Nanobody design against a DUF7661 domain-containing protein from Oxalobacteraceae

Target sequence: MPAIKFNVFGRLVQVVHTAEGWRSYYPGADGKRRPASFIIPDFIEEDELVQYLGDLFHESASPGNPEVLRLD

Starting nanobody, numbered sequentially along the chain: QVQLVESGGALVQPGGSLRLSCAASGFTLRYGYMRWYRQAPGKEREWVAGMILSTGRTSYEDSVKGRFTISRDDARNTVYLQMNSLKPEDTAVYYCNVNGVNEYWGQGTQVTVSS

The predicted pose of the binder on its target:
């Protein structure tokens, strides 16, 4: 399944919908991605991901990075 | 310091009720994904229920639906698990967990359902 890409208040995040639910990753500069420790509940729909990540990482918002953006 | 503390575990008879508490200190229970887990002796820890703290949206494992309810008291910075119609199969150590930017676990509270 292709990854859905986000800029979460300045941090890149990738999310993949698998048969076992959502999996989240931080991409590395080496082209390898590492599993993120945060959980996306299975009942969250794809169009709810921006809001969920925004709420989850709320304290990371800054004037230079004020929002969550879907990149793809 | 950041801490989650469960309380309310007890010995109860089958068919009884019990309310567990998960009190947070050092951070506010407003954002993140709050979960209740349980672990019976000799078994793996299993997910029981969860609440998305920003919206209050809840979900439950099939075997506890209709019997267990998550609620919260924002003034006390505490989340509850109301457990009704308890069965011997519900015997376990119950843990609260908050997942988000960081992950925090409580120490667990023992629930025993036995006649």
């Amino acid at each position: 399944m292709p990854a859905i890409k986000f800029n979460v208040f300045g941090r890149l995040v990738q999310v993949v919908h698998t048969a076992e639910g959502w999996r989240s990753y931080y991409p590395g500069a080496d082209g390898k991605r590492r599993p993120a420790s945060f959980i996306i509940p299975d009942f969250i729909e794809e169009d709810e991901l921006v809001q969920y990540l925004g709420d989850l990482f709320h304290e990371s918002a800054s004037p230079g990075n004020p929002e969550v953006l879907r990149l793809d | 310091q950041v801490q989650l503390v469960e309380s309310g575990g007890a010995l109860v008879q089958p068919g009884g009720s019990l309310r567990l508490s998960c009190a947070a200190s050092g951070f506010t229970l407003r954002y993140g994904y709050m979960r209740w887990y349980r672990q019976a002796p000799g078994k793996e820890r299993e997910w029981v229920a969860g609440m998305i703290l920003s919206t209050g949206r809840t979900s439950y494992e099939d075997s506890v639906k209709g019997r267990f309810t998550i609620s919260r008291d924002d003034a006390r910075n505490t989340v509850y698990l109301q457990m009704n119609s308890l069965k011997p199969e519900d015997t376990a150590v119950y843990y609260c967990n908050v997942n988000g930017v960081n992950e925090y676990w409580g120490q667990g509270t023992q629930v025993t359902v036995s006649s």

Every structure and binding outcome here comes from computation, with nothing measured.

Round 1. Swapping S to G at position 59, N to Q at position 99 and V to R at position 101 produces tighter predicted binding than the starting design. In CDR2, G59 gives up most of the serine's contact with target F43. In CDR3, Q99 still rests on target F38 but loses the asparagine's contact with I39 and its hydrogen bonds to the S37 and I39 backbone. R101 trades valine's packing on target F57 for a backbone-to-backbone hydrogen bond with L56, while binder Y33 gains contact with target F43 and Y52. The gains apparently outweigh the losses, though no single swap can be credited. All three carry forward.

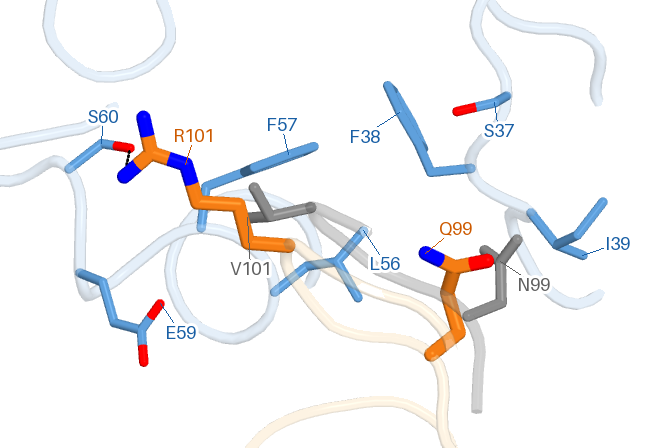
N to Q at position 99 and V to R at position 101 near target S37, F38, I39, L56 and F57, with old side chains gray, new ones orange and target residues blue. These views use one predicted model apiece and draw its polar contacts as dashes; a bond that most other predictions lack is treated as absent in the text.

Round 2. The swap of G to N at position 50 is flagged for a large predicted loss of affinity against the best design so far. G50, in CDR2, only grazes target F43, and with asparagine there the nanobody cannot be placed reliably on the target. Glycine probably leaves room that a side chain would crowd, so it stays.

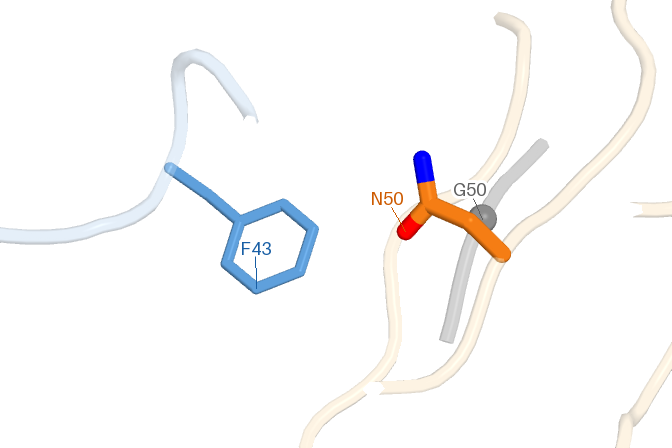
G to N at position 50, beside target F43.

Round 3. The predicted consequence of M to L at position 34, T to L at position 58 and Q to N at position 99 is strengthened binding. Position 34, in CDR1, has no lasting target contact with either residue, and position 58, in CDR2, just brushes target F43 with both. N99 recovers its packing on target I39 and its hydrogen bonds to the S37 and I39 backbone, where the shorter amide seems to fit better. Binder Y33 loses target Y52, and R101 loses its bond to L56. N99 is a plausible but unproven source of the gain, and all three swaps are kept.

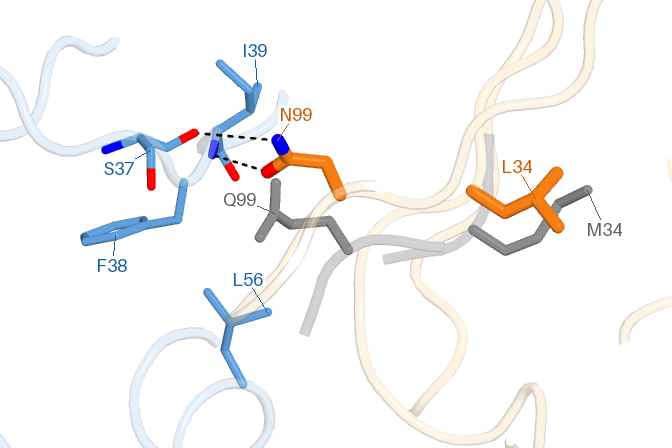
Q to N at position 99 and M to L at position 34, with target S37, F38, I39 and L56.

Round 4. The variant with G to L at position 32, Y to F at position 33 and S to D at position 54 will presumably bind much more weakly than the best design so far. It yields no dependable model of the complex. Beforehand, G32 skims target L56, Y33 lies against I39, P41 and F43, and S54 hydrogen-bonds to D55. Aspartate at 54 could repel that acidic partner, but added bulk at 32 or the missing hydroxyl at 33 could also be responsible. The swaps are dropped.

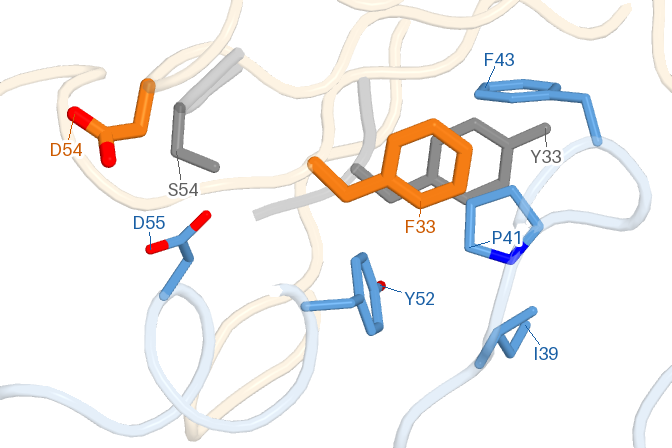
Y to F at position 33 and S to D at position 54, with target I39, P41, F43 and D55.

Round 5. Under Y to F at position 31, Y to F at position 33 and G to R at position 100, predicted affinity falls sharply. No reliable binding arrangement emerges. Both CDR1 tyrosines lose their hydroxyls, Y31 where it meets target D55 and H58, and Y33 where it meets I39, P41 and F43. A long, charged side chain also replaces G100, which lightly touches target F38 and L56. These effects cannot be separated, and none of the swaps is kept.

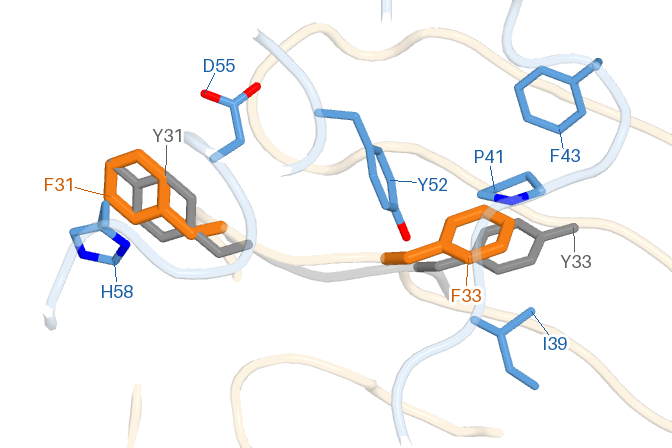
Y to F at positions 31 and 33, with target I39, P41, F43, D55 and H58.

Round 6. Swapping G to A at position 32 produces far looser predicted binding than the best design so far. G32 makes only glancing contact with target L56, yet one added methyl group leaves the nanobody without a well-defined placement. Space may be tight, or CDR1 may need a backbone shape that glycine allows. Either would also fit the leucine in round 4, and G32 stays.

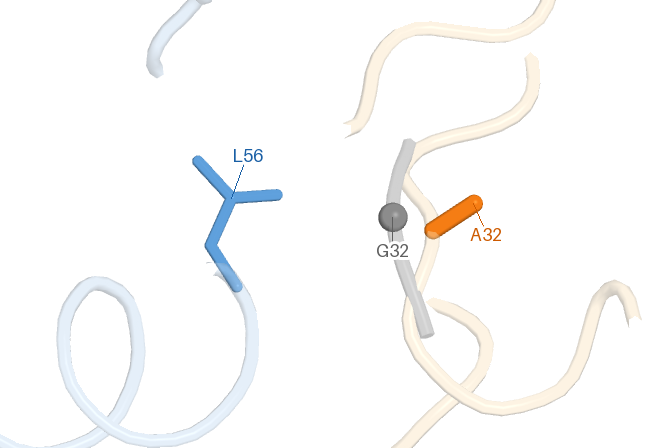
G to A at position 32, beside target L56.

Round 7. The combination of R to L at position 35, G to W at position 59 and R to N at position 101 is flagged for a severe predicted loss of affinity. The modelled complex becomes uncertain. In the best design so far, R35 grazes target I39, G59 grazes F43, and R101 now lies against F57 and forms a salt bridge with E59. Asparagine lacks the charge for that bridge, and tryptophan may crowd F43. All three swaps are set aside.

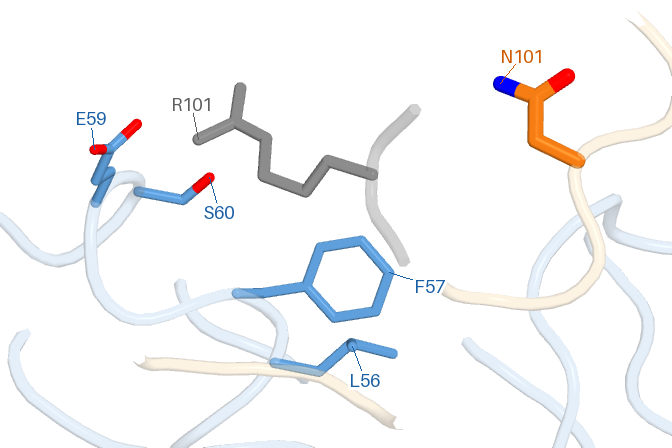
R to N at position 101, overlaid on the earlier design's pose, with target L56, F57, E59 and S60.

Round 8. The expected consequence of Y to W at position 33, L to T at position 58 and G to S at position 59 is greatly weakened binding. No trustworthy pose remains. Positions 58 and 59, both at the edge of target F43, merely regain their starting residues. Suspicion therefore leans toward the larger ring at 33, which may not fit against target I39, P41 and F43, though it is not tested alone. Nothing carries forward.

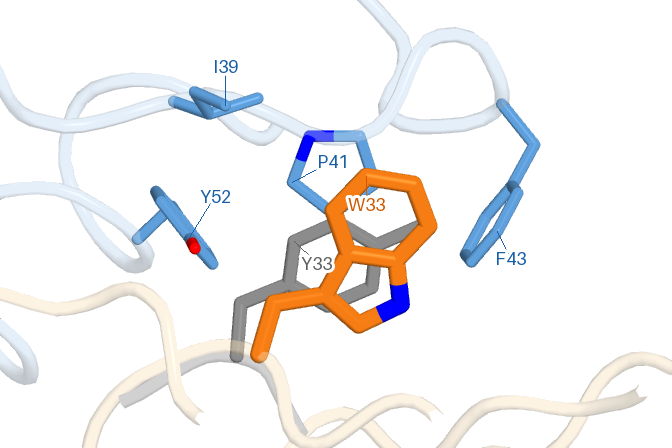
Y to W at position 33, with target I39, P41, F43 and Y52.

Round 9. The variant with Y to E at position 31, Y to F at position 33 and G to A at position 50 will presumably bind far more weakly. Its position on the target is unresolved. Glutamate replaces the ring against target D55 and H58 with a charge that D55 could repel. Position 33 again loses its hydroxyl, and alanine may crowd the space near target F43, as suspected in round 2. The swaps are discarded.

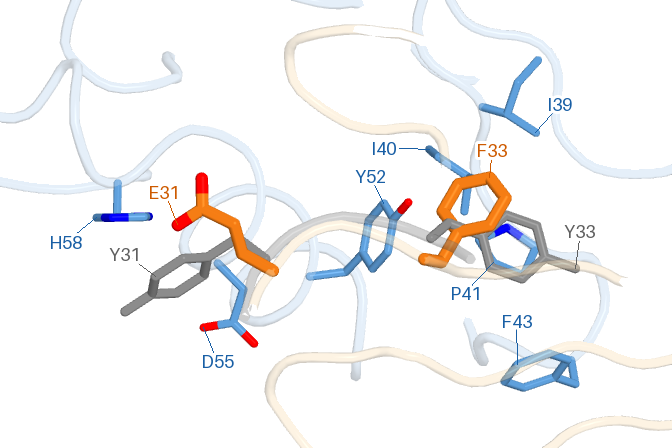
Y to E at position 31 and Y to F at position 33, with target I39, P41, F43, D55 and H58.

Round 10. Under Y to E at position 33, G to E at position 50 and G to F at position 100, computed affinity drops steeply. The nanobody has no convincing placement. Charged side chains now occupy positions facing the nonpolar target residues I39, P41 and F43, and a ring replaces the glycine near F38 and L56. Any of these could disrupt the fit, and none is kept.

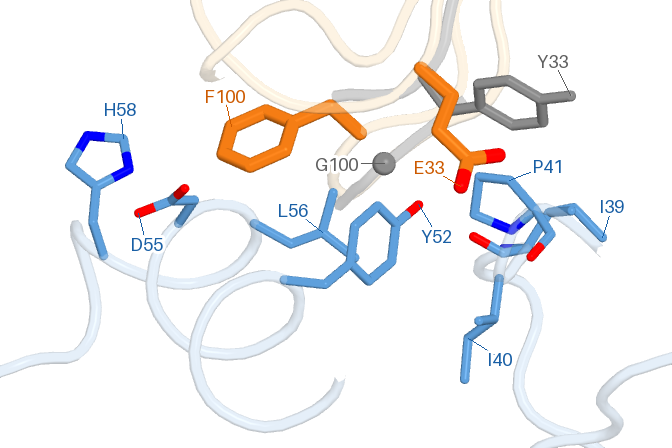
Y to E at position 33 and G to F at position 100, overlaid on the earlier design's pose, with target I39, P41, Y52 and L56.

Round 11. Swapping E to D at position 103 produces tighter predicted binding than the best design so far. This CDR3 side chain shortens but keeps its charge. Neither version touches the target consistently, so the contacts do not explain the gain. D103 carries forward.

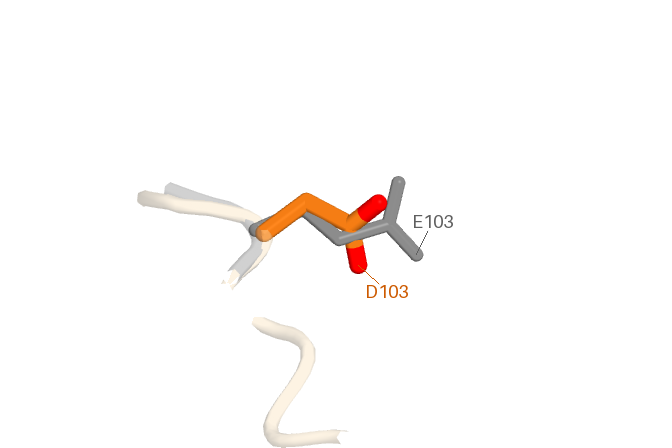
E to D at position 103, with no target residue near enough to draw.

Round 12. The swap of N to S at position 99 is flagged for a large predicted loss of affinity. In the best design so far, N99 rests on target I39 and hydrogen-bonds to its backbone. Serine only brushes I39 and L56, and binder R101 also loses its packing on target F57. Since glutamine is tolerated in round 1 without that bond, serine may simply be too short to support CDR3 against the target. N99 stays.

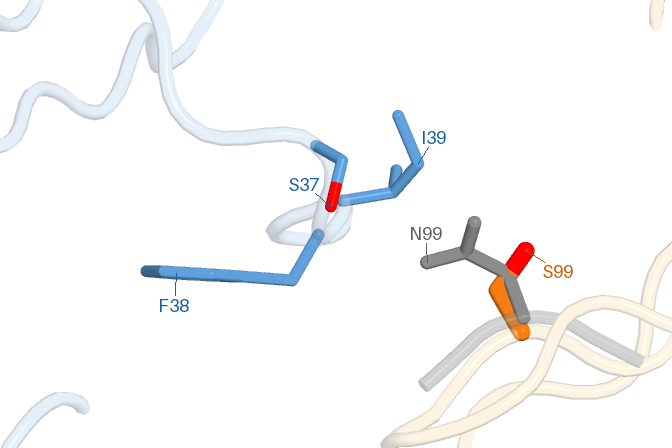
N to S at position 99, with target S37, F38 and I39.

Round 13. The predicted consequence of Y to N at position 31, G to A at position 50 and G to R at position 100 is much weaker binding. No reliable complex is obtained. Asparagine offers target D55 and H58 less surface than tyrosine does, and the glycines near target F43 and near F38 and L56 both acquire side chains. Round 2 makes position 50 a suspect without clearing the others. All three swaps are dropped.

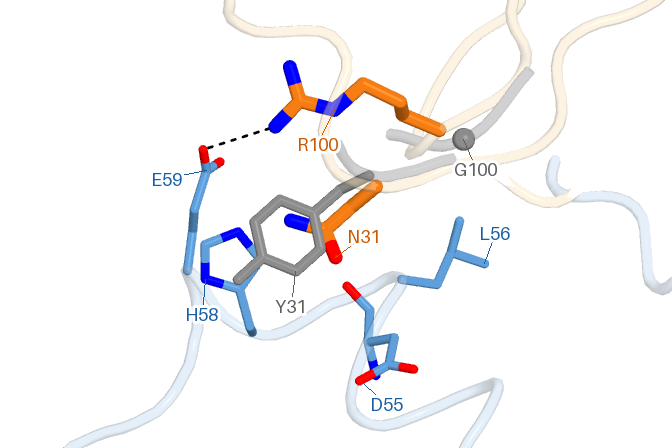
Y to N at position 31 and G to R at position 100, with target D55, L56, H58 and E59.

Round 14. The variant with G to S at position 56 will presumably bind on par with the best design so far. Neither residue at this CDR2 position stays in contact with the target, which may be why serine is tolerated. Binder N99 regains a hydrogen bond to the target S37 backbone, without a clear benefit. G56 is retained.

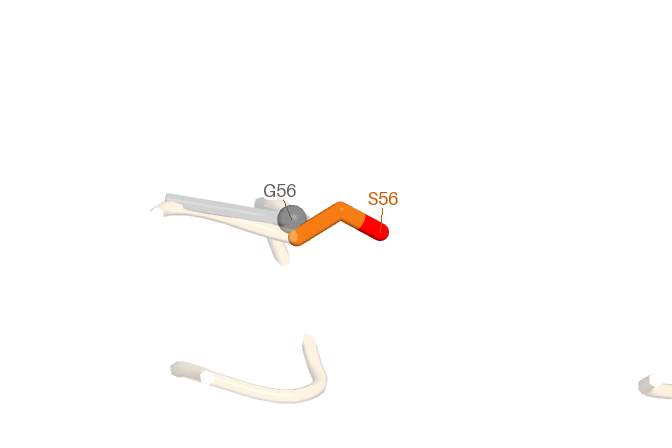
G to S at position 56, with no target residue near enough to draw.

Round 15. Under T to L at position 55, N to T at position 99 and R to V at position 101, predicted affinity goes down substantially. T55, in CDR2, only skims target Q51 and D55, whereas leucine lies against I44, E48 and Q51. Binder I52 also gains target I44, and binder R57 a salt bridge with E45. In CDR3, however, T99 loses steady contact with the target, including the bond to I39. V101 meets target L56 and F57 but cannot make arginine's current hydrogen bond to S60. The CDR3 losses probably outweigh the added contacts, and the swaps are dropped.

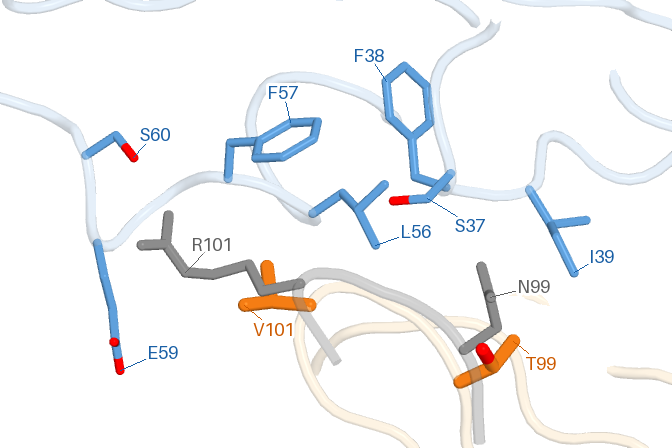
R to V at position 101 and N to T at position 99, with target S37, I39, L56, F57 and S60.

Round 16. Swapping Y to Q at position 31, L to E at position 58 and N to L at position 99 produces far looser predicted binding. The pose can no longer be trusted. The ring against target D55 and H58 disappears, a charge arrives near F43, and leucine has no side-chain group to hydrogen-bond with the I39 backbone. The blame cannot be apportioned, and nothing is kept.

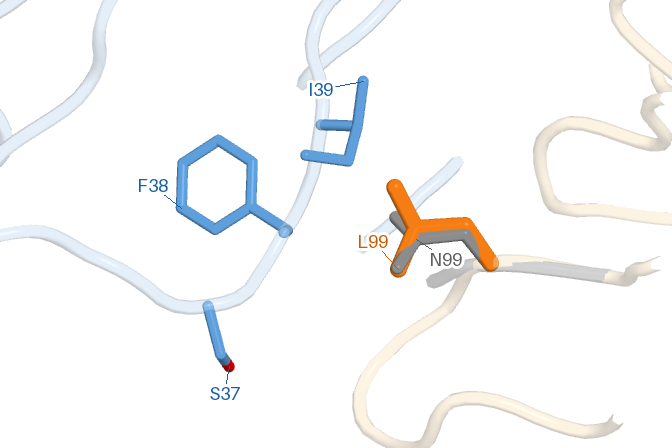
N to L at position 99, overlaid on the earlier design's pose, with target S37, F38 and I39.

Round 17. The combination of Y to F at position 33, L to T at position 58 and G to S at position 59 is flagged for a large predicted loss of affinity. F33 keeps target P41 and F43 but loses I39. T58 drifts out of contact, and S59 settles against target F43 while framework residue W47 loses it. Binder I52 gains target I44 and N99 a bond to the S37 backbone, evidently without compensating. Altered packing around I39 and F43 may be responsible, and the swaps are discarded.

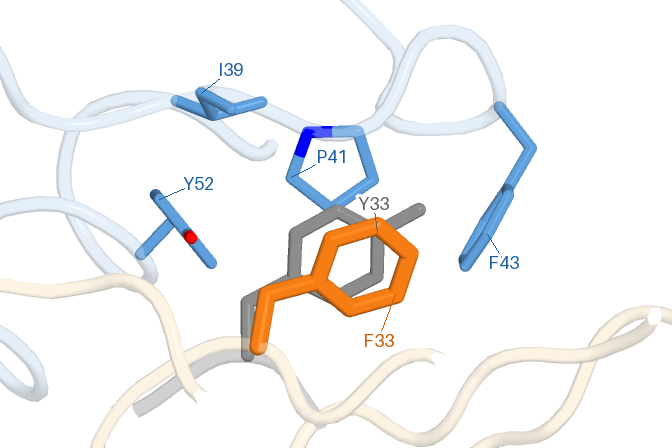
Y to F at position 33, with target I39, P41, F43 and Y52.

The best design overall is the one from round 11: QVQLVESGGALVQPGGSLRLSCAASGFTLRYGYLRWYRQAPGKEREWVAGMILSTGRLGYEDSVKGRFTISRDDARNTVYLQMNSLKPEDTAVYYCNVNGRNDYWGQGTQVTVSS

It differs from the start by M to L at position 34, T to L at position 58, S to G at position 59, V to R at position 101 and E to D at position 103. Its predicted binding is far better than the starting design's, and confidence in its modelled interface is moderate.

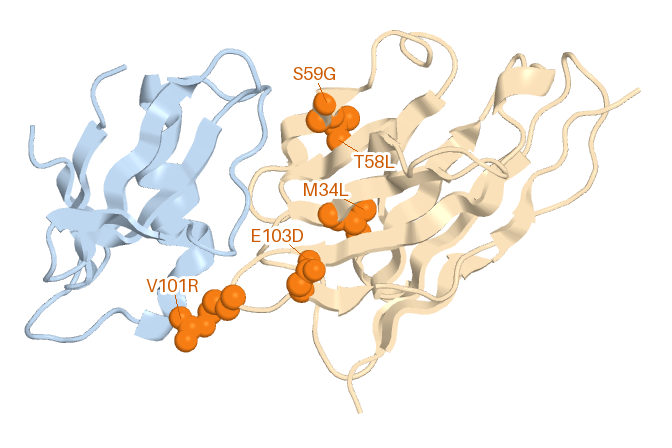
The whole final complex, with the target pale blue, the binder pale orange and side chains that differ from the start as orange spheres.

The predictions favor a binder that covers the target's nonpolar loop residues I39, P41 and F43 with aromatic and aliphatic side chains, here Y33, W47 and I52, with I52 also reaching target Y52. That loop's backbone offers hydrogen bonds as well, taken up by binder N99 at I39 and binder R57 at F43. Along the target's helical surface, binder Y31 lies against D55 and H58, S54 hydrogen-bonds to D55, R57 pairs its charge with E48, and R101 meets F57 and S60.

The clearest predicted preferences come from single swaps: glycine at binder positions 32 and 50, asparagine over serine at 99, and aspartate over glutamate at 103. Keeping Y31, Y33 and G100 also looks favorable, although they are only ever changed alongside other residues. The predictions argue against adding bulk at those glycines, shortening the side chain at 99 and, more tentatively, placing acidic residues opposite target D55 or its nonpolar loop.